# Reading the interface between a minibinder and a cupin barrel

The target is a cupin superfamily barrel domain protein from Negativicutes: MSVFPEIIRHIPQRDYGIEGLTVRVDHTSTGTVYFVSAEKEVHFPEHAHAEQWTIVVSGKCLLTMDGATRTYQQGDTYVIPGNKKHQITLCAGYAEVDYVDDPCDGEA

The starting design is a helical minibinder of 65 residues: MSEKERRARAMDLLGIFRLLALAYKHDTKMMDKFYNAFKQFLKDKGMGDFIPKLREIREEVLRNR

Predicted starting complex, target first:
Amino acid sequence: MSVFPEIIRHIPQRDYGIEGLTVRVDHTSTGTVYFVSAEKEVHFPEHAHAEQWTIVVSGKCLLTMDGATRTYQQGDTYVIPGNKKHQITLCAGYAEVDYVDDPCDGEA
Amino acid sequence: MSEKERRARAMDLLGIFRLLALAYKHDTKMMDKFYNAFKQFLKDKGMGDFIPKLREIREEVLRNR
């Protein structure tokens, strides 16, 4: 986790079974924060969830939504509306921080 | 959204900015990009009254680097 401060190392990881992908998940009172980094190219399948606000910290990603693919790079931000189907590809060397408007996102 | 919920969400966003500001405290160019991104998020979501706190965080991190 060379891109993120050492202080997030205590945040639990969520295992997606994908080599090179590290995801730490922190539940807050109003939403869920994801700290995502990818050493290798990663393809997430199409899915939907509560509204997501994203800040790209390093590298680039390709977001496909509404039939269009857009590239976002370090310093860019984007919003995925709630319940909007989307697919994302993370290029090697990528990192982002996400805020999702669901404090219990991903819990069973 | 209640005022209590609005304040809680704003504080969560400020906390996220603080983490990024600490990570990029020696990279003024990226610090400015993240600061401006969070400022715009706060404005767009009706939380613009928290921009002074966002500025205070940036100044504190820069002062303590």
């Amino acid at each position: 986790m060379s891109v993120f401060p050492e202080i997030i190392r205590h945040i639990p990881q969520r295992d997606y079974g994908i080599e090179g992908l590290t995801v730490r998940v922190d539940h807050t009172s109003t939403g869920t924060v994801y700290f995502v980094s990818a050493e290798k190219e990663v393809h997430f399948p199409e899915h939907a969830h509560a509204e997501q606000w994203t800040i790209v910290v390093s590298g680039k990603c390709l977001l496909t939504m509404d039939g269009a693919t857009r590239t976002y790079q370090q310093g860019d931000t984007y919003v995925i509306p709630g319940n909007k189907k989307h697919q994302i590809t993370l290029c090697a060397g990528y990192a982002e921080v996400d805020y999702v408007d669901d404090p219990c996102d991903g819990e069973a | 959204m209640s005022e209590k919920e609005r304040r809680a969400r704003a504080m969560d966003l400020l906390g996220i900015f603080r983490l990024l500001a600490l990570a990029y405290k020696h990279d003024t160019k990226m610090m400015d990009k993240f600061y401006n991104a969070f400022k715009q998020f706060l404005k767009d979501k009706g939380m613009g009254d928290f921009i002074p706190k966002l500025r205070e965080i940036r100044e504190e991190v820069l002062r303590n680097r």

The site is a largely hydrophobic strand surface that includes target V33, F35, I55, V57, V97 and Y99. Around it lie the target's helical I7 and loop residues such as P5, T28, T30, E51 and D101. The binder meets this site with helices 1 and 2.

All structures here are predicted, and every effect comes from comparing computed interfaces, with nothing measured. Each round makes one mutation in the current lead, the best binder design up to that point.

## Round 1: D to F at position 12

Problem: Binder D12, in helix 1, hydrogen-bonds to target T28 and T30 and rests against T28. How does phenylalanine here affect the modelled bound state?

Solution: It is greatly destabilised, and the starting design remains the current lead. The variant cannot be placed reliably, so its contacts are unknown. A bulky ring unable to make those hydrogen bonds probably suits this polar loop poorly.

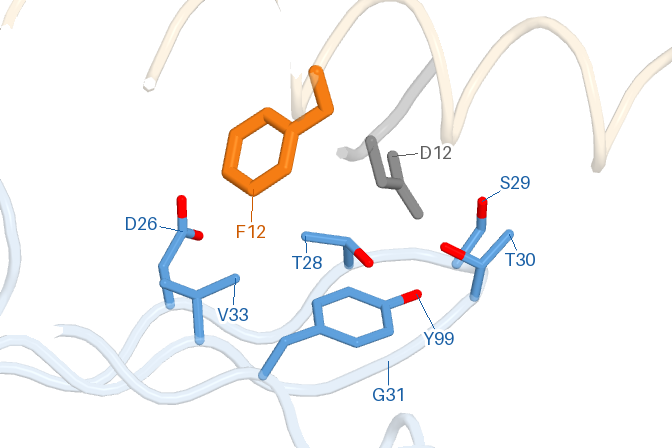
D to F at position 12 near target T28, S29 and T30, with the old side chain gray, the new one orange and target residues blue. Here and below, any dashes link polar atoms that lie close in one sampled model; the discussion ignores those that don't recur across predictions.

## Round 2: F to Y at position 34

Problem: Binder F34, in helix 2, lies against target I55 and V57. Plainly put, does tyrosine help or harm predicted binding?

Solution: It harms it severely and is dropped. Y34 keeps target I55 but loses V57, which suggests that the added hydroxyl is hard to accommodate on this nonpolar patch.

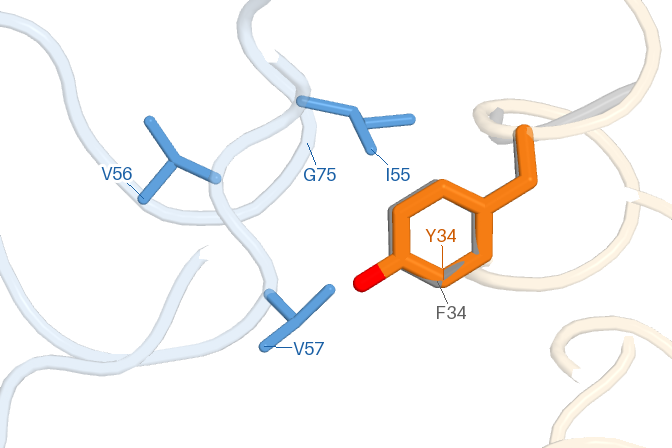
F to Y at position 34, beside target I55, V56, V57 and G75.

## Round 3: F to Q at position 34

Problem: What affinity change is expected when glutamine replaces the same binder ring over target I55 and V57?

Solution: A decrease, so F34 stays. Q34 only grazes target I55, V56, V57 and G75, although binder K33 gains a hydrogen bond to the backbone of target Q74. A flexible amide seems a poor substitute for the ring's broad hydrophobic face.

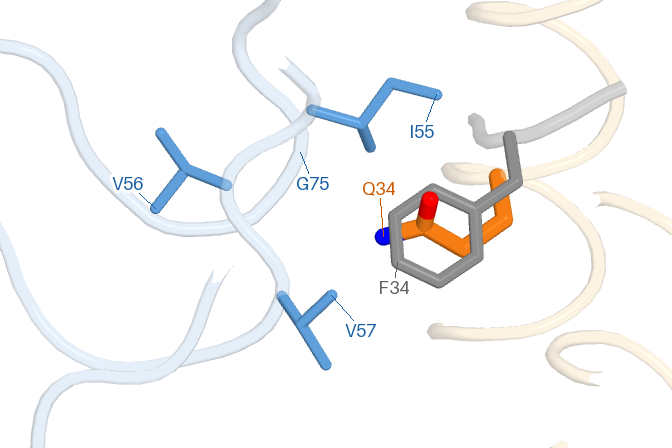
F to Q at position 34, beside target I55, V56, V57 and G75.

## Round 4: M to I at position 47

Problem: Binder M47, in helix 3, has no lasting contact with the target. Is predicted binding lost with isoleucine?

Solution: No, there is a large gain, and the variant becomes the current lead. I47 makes no consistent target contact either, while binder L19 now reaches target P5. The contacts hardly explain so large an effect; the branched side chain may help settle the binder's helices.

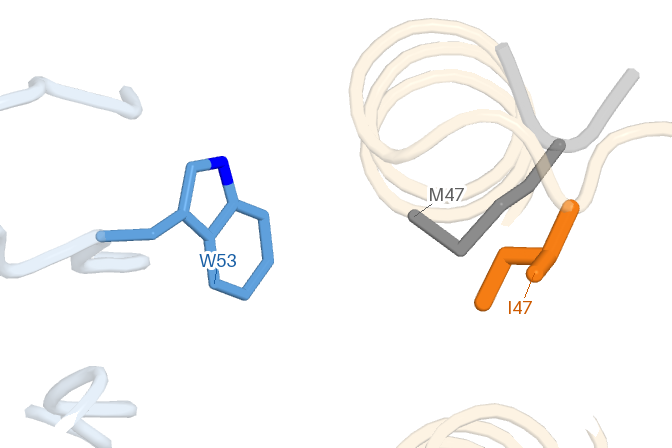
M to I at position 47, shown with target W53.

## Round 5: L to M at position 20

Problem: Binder L20, in helix 1, sits against target V57. Does methionine improve complementarity at the interface?

Solution: No, predicted binding worsens, and L20 is kept. M20 meets target F35 and V97, and binder D12 gains a hydrogen bond to the target T30 backbone. However, binder I16 loses target V97, and binder L19 loses target P5 and I8. The longer side chain may gain its contacts at its neighbours' expense.

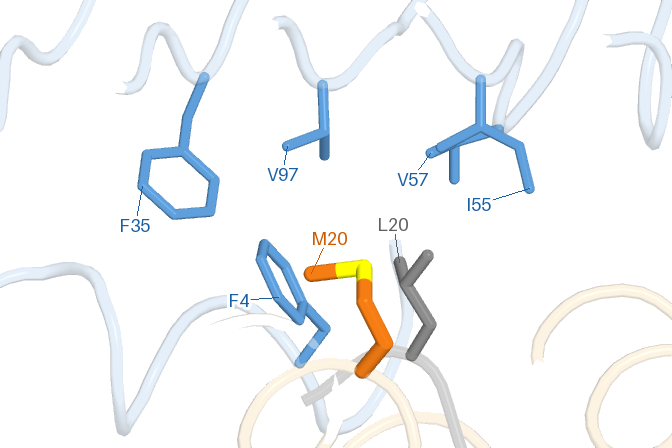
L to M at position 20, among target F35, V57 and V97.

## Round 6: K to I at position 33

Problem: Binder K33, in helix 2, leans on target G75. How would you characterise the impact of isoleucine on the bound state?

Solution: It is predicted to be stabilised, and I33 joins I47 in the current lead. I33 still touches target G75. Binder D12 adds hydrogen bonds to target S29 and the S29 and T30 backbone, while binder I16 loses target V97 and binder L19 loses target P5 and I8. Removing the long, charged lysine may let the binder sit more favorably.

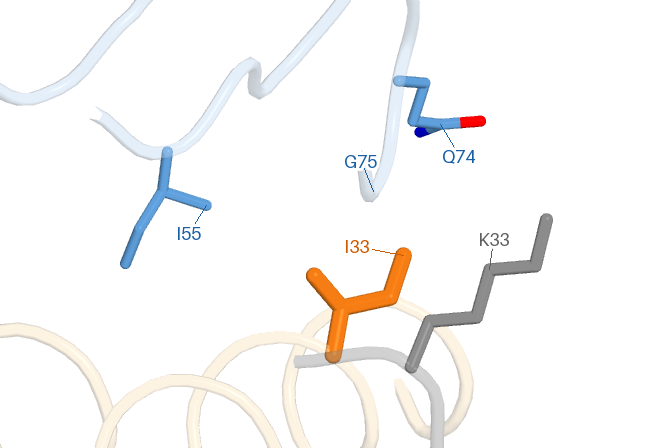
K to I at position 33, near target I55, Q74 and G75.

## Round 7: I to N at position 33

Problem: Binder I33 now covers target G75. Does asparagine help or harm predicted binding?

Solution: Neither, really, so I33 stays. N33 also touches target G75. Binder L19, L22 and Y24 pick up target F35, I7 and V57 respectively, while binder A37 and F38 lose target I55. Since a polar residue does as well, the previous gain probably owes more to removing lysine than to adding hydrophobic surface.

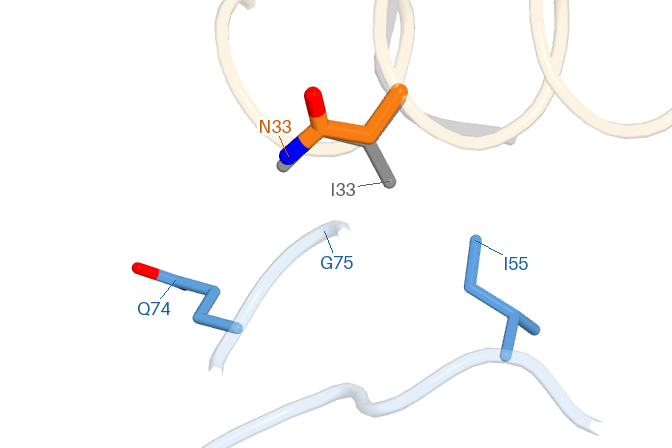
I to N at position 33, near target I55, Q74 and G75.

## Round 8: A to I at position 23

Problem: Binder A23, in helix 1, contacts target P5 and I8. What is the expected affinity change with isoleucine?

Solution: A large decrease, and the mutation is dropped. I23 meets target F4 and P5. Despite some new contacts elsewhere, hydrogen bonds vanish between binder R9 and target Y99, and between binder D12 and target S29. The extra bulk probably shifts helix 1, with effects reaching well along it.

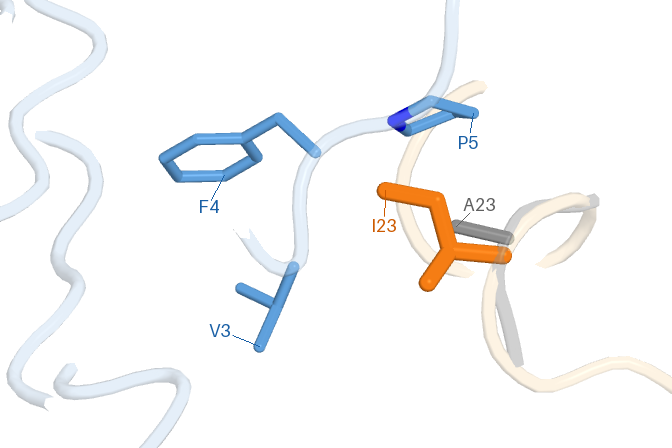
A to I at position 23 near target V3, F4 and P5, with the old binder laid onto the new pose.

## Round 9: A to R at position 37

Problem: Binder A37, in helix 2, touches target W53 and I55. Is predicted binding lost with arginine?

Solution: No, it is preserved, and the current lead stands. R37 lies along target I55 and T77 and hydrogen-bonds to the target G75 backbone. These gains may be offset elsewhere, as binder R9 loses its hydrogen bond to target Y99 and binder K45 its salt bridge to target D101.

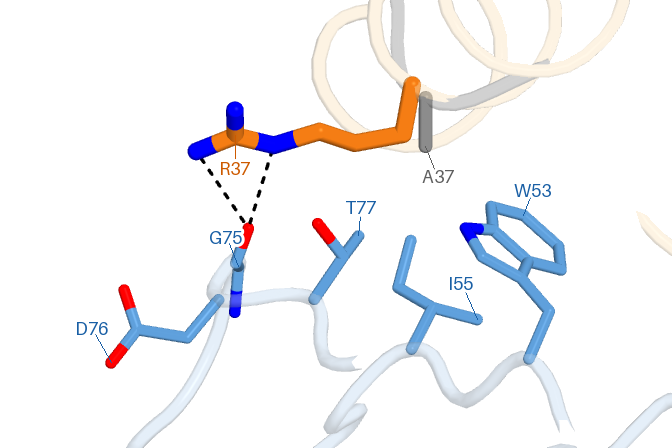
A to R at position 37, with target W53, I55, G75 and T77.

## Round 10: Q to E at position 40

Problem: Binder Q40, in helix 2, makes no persistent target contact. Does glutamate improve complementarity?

Solution: No, predicted binding is essentially unchanged, and Q40 remains. E40 also stays clear of the target, so its charge probably has little to act on.

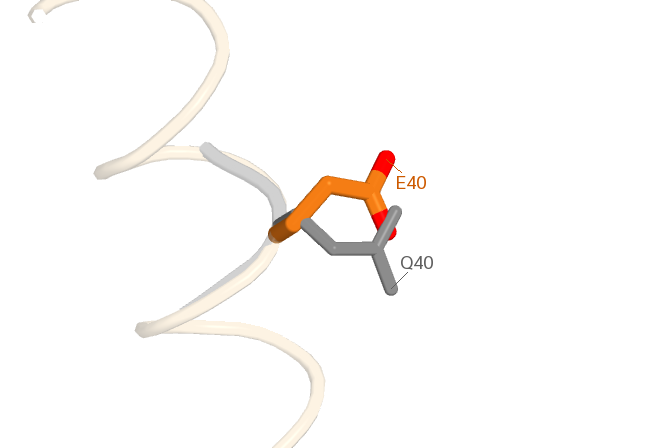
Q to E at position 40, with no target residue near enough to draw.

## Round 11: F to R at position 41

Problem: Binder F41, in helix 2, rests on target W53 and Y99. What does arginine do to the modelled bound state?

Solution: It stabilises it, and R41 enters the current lead. R41 keeps target W53 and forms a salt bridge with target E51. Binder L13 moves from target Y99 to W53, and binder R9 loses its hydrogen bond to target Y99. Arginine likely suits this border of the hydrophobic surface because it can lie against a ring while pairing with an acid.

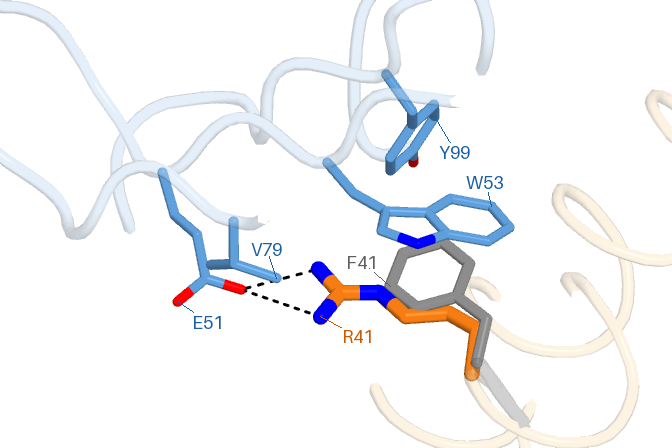
F to R at position 41, among target E51, W53, V79 and Y99.

## Round 12: Y to I at position 24

Problem: Binder Y24, in helix 1, touches target P5. In plain terms, does isoleucine help or harm predicted binding?

Solution: Neither, and Y24 is kept. I24 has no regular target contact. Binder D12 trades hydrogen bonding with target S29 for Y99, binder I16 gains target V97, and binder R9 stops resting on target T30. The ring appears dispensable, perhaps because helix 1 can readjust.

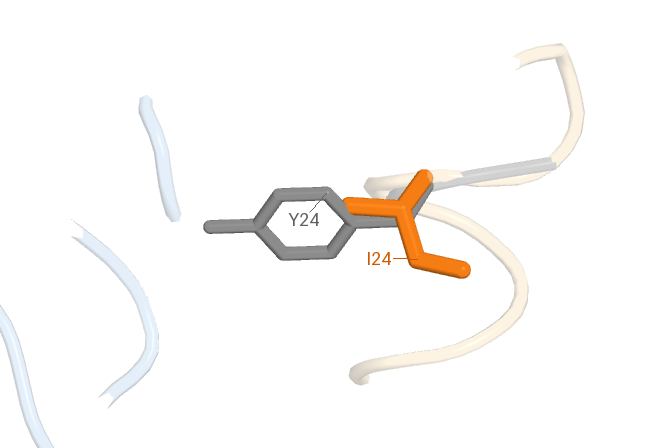
Y to I at position 24, with the old binder laid onto the new pose and no target residue near enough to draw.

## Round 13: L to W at position 20

Problem: In the current lead, binder L20 only brushes target I8, F35 and V97. What affinity change is expected from tryptophan?

Solution: A large decrease, so L20 stays. W20 presses against target P5, I8, F35 and V97 and hydrogen-bonds to target Y99, but binder D12 loses hydrogen bonds to target S29 and the S29 and T30 backbone. As with methionine, more contact here seems to disturb the rest of helix 1.

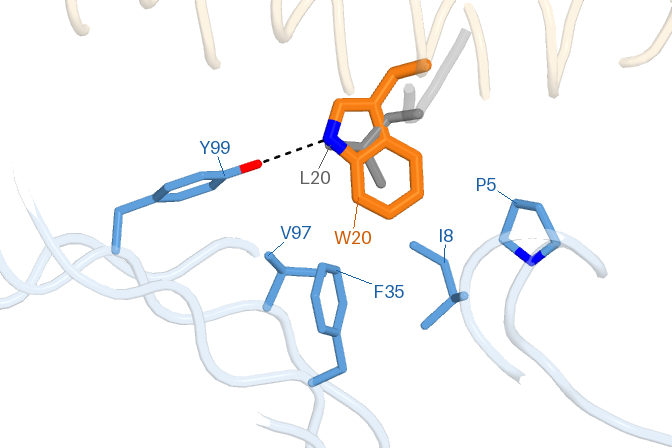
L to W at position 20, among target P5, I8, F35, V97 and Y99.

## Round 14: R to K at position 9

Problem: Binder R9, in helix 1, touches target T30 and forms a salt bridge with target D101. Is predicted binding lost with lysine?

Solution: No, it holds about level, and R9 remains. K9 keeps the salt bridge, hydrogen-bonds to target T30 and Y99, and lies against Y99. Either positive side chain apparently serves.

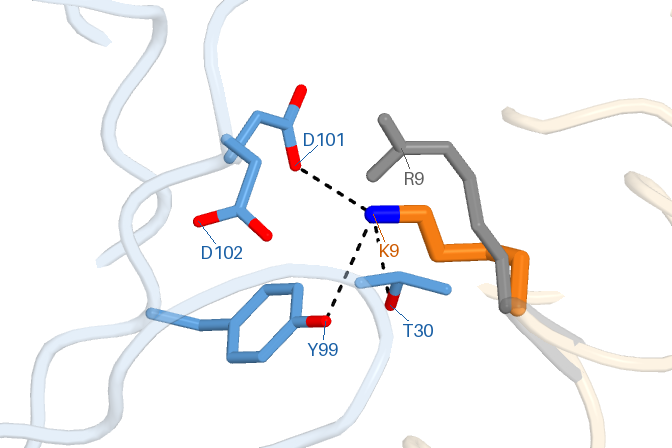
R to K at position 9, near target T30, Y99, D101 and D102.

## Round 15: A to K at position 8

Problem: Binder A8, in helix 1, skims target S29 and T30. Does lysine improve the fit at the interface?

Solution: No, predicted binding is much the same, and A8 is kept. K8 makes equally faint contact with those residues, which suggests a rim position with room to spare.

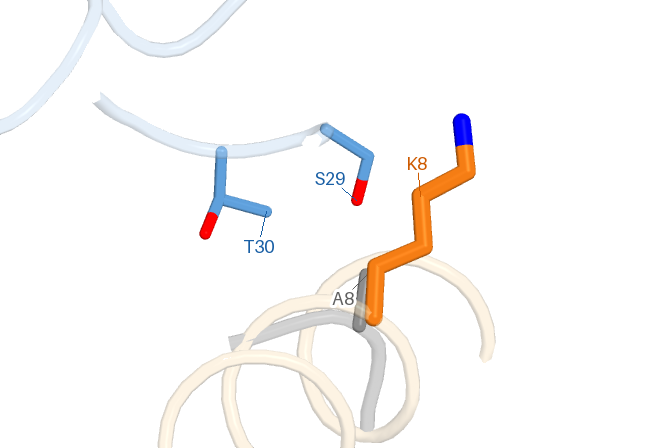
A to K at position 8, beside target S29 and T30.

## Round 16: K to E at position 43

Problem: Binder K43, in helix 2, has no stable partner on the target. How would you describe the effect of glutamate on the modelled bound state?

Solution: It is practically unaltered, and the current lead stands. E43 finds no partner either, so the reversed charge is probably too remote to matter.

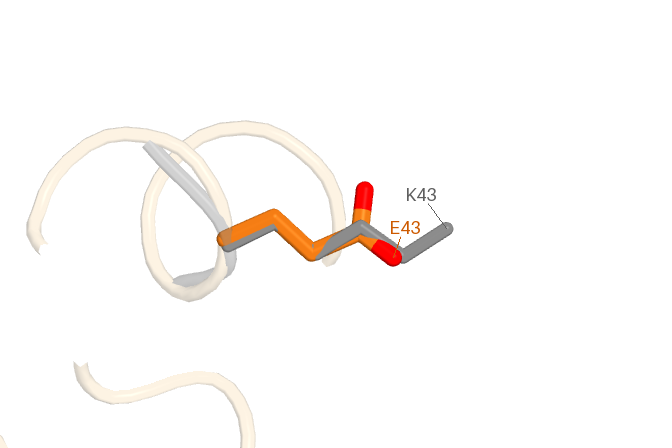
K to E at position 43, with no target residue close enough to show.

## Round 17: F to V at position 38

Problem: Binder F38, in helix 2, lies against target W53 and I55. Does valine help or harm predicted binding?

Solution: Neither, really, and F38 stays. V38 retains only target W53, while binder D12 gains a hydrogen bond to target Y99 and binder L19 reaches target F35. These may compensate, or the lost I55 contact may matter little.

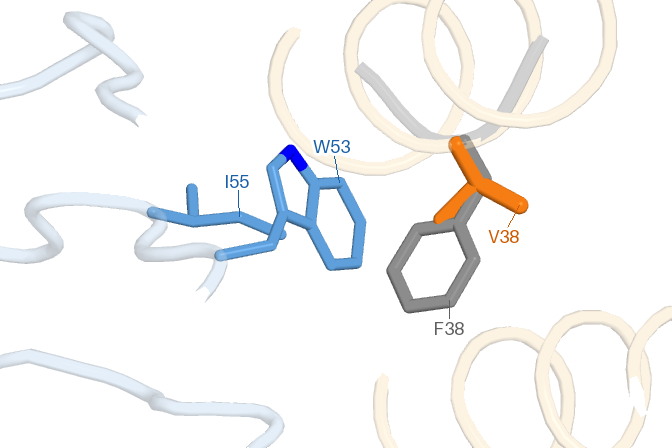
F to V at position 38, beside target W53 and I55.

## Round 18: K to Y at position 45

Problem: Binder K45, in helix 2, forms a salt bridge with target E51. What is the expected affinity change with tyrosine?

Solution: None to speak of, so K45 remains. Y45 contacts target Y99 and hydrogen-bonds to target D101, and binder L13 switches from target W53 to Y99. The new interactions seem to balance the lost salt bridge.

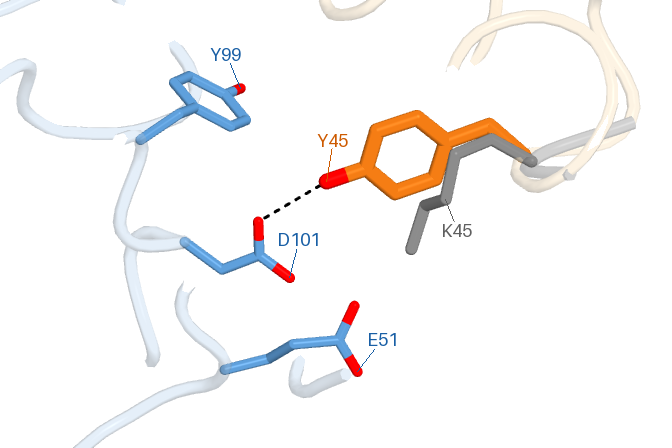
K to Y at position 45, near target E51, Y99 and D101.

## Round 19: F to I at position 34

Problem: Binder F34 still sits on target I55 and V57. Is predicted binding lost with isoleucine?

Solution: Yes, it declines, and F34 is kept. I34 holds no consistent target contact, although binder L19, L20 and A37 gain target I8, V97 and W53 respectively. Hydrophobicity alone appears insufficient without the ring's reach and shape.

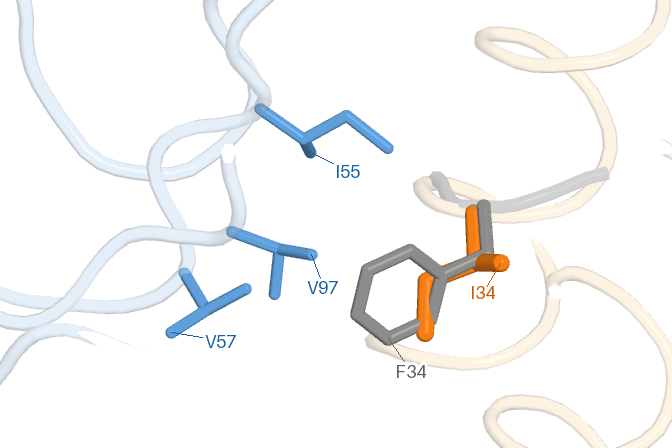
F to I at position 34, with target I55, V57 and V97.

## The final design and what the target wants

The best design overall carries M to I at position 47, K to I at position 33 and F to R at position 41. Its interface is modelled with confidence, and its predicted binding is far better than that of the start.

Its sequence is: MSEKERRARAMDLLGIFRLLALAYKHDTKMMDIFYNAFKQRLKDKGIGDFIPKLREIREEVLRNR

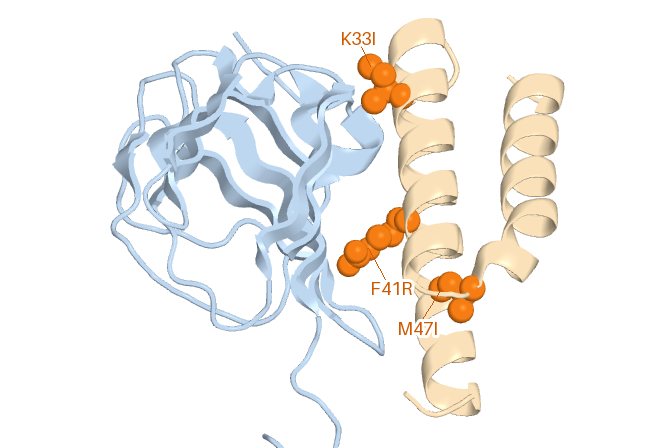
The whole final complex, with the target pale blue, the binder pale orange and side chains that differ from the start as orange spheres.

On binder helix 1, the predictions favor an aspartate at 12 to hydrogen-bond with the target loop from T28 to T30, and a positive residue at 9 facing target D101. Binder L13, I16 and L19 supply hydrophobic contact, though none is varied here. Leucine at 20 and a small alanine at 23 appear to keep this helix well seated.

On helix 2, they favor phenylalanine at 34 over target I55 and V57, arginine at 41 spanning target W53 and E51, and an uncharged residue such as isoleucine or asparagine at 33. In helix 3, isoleucine at 47 is strongly preferred to methionine, apparently through an indirect effect. Binder positions 8, 24, 37, 38, 40, 43 and 45 tolerate the substitutions tried.

The predictions argue against a bulky nonpolar ring at binder position 12, longer or larger side chains at 20 and 23, and replacing the ring at 34, even with tyrosine. They favor side chains that fit their own patch while leaving the rest of the interface in place.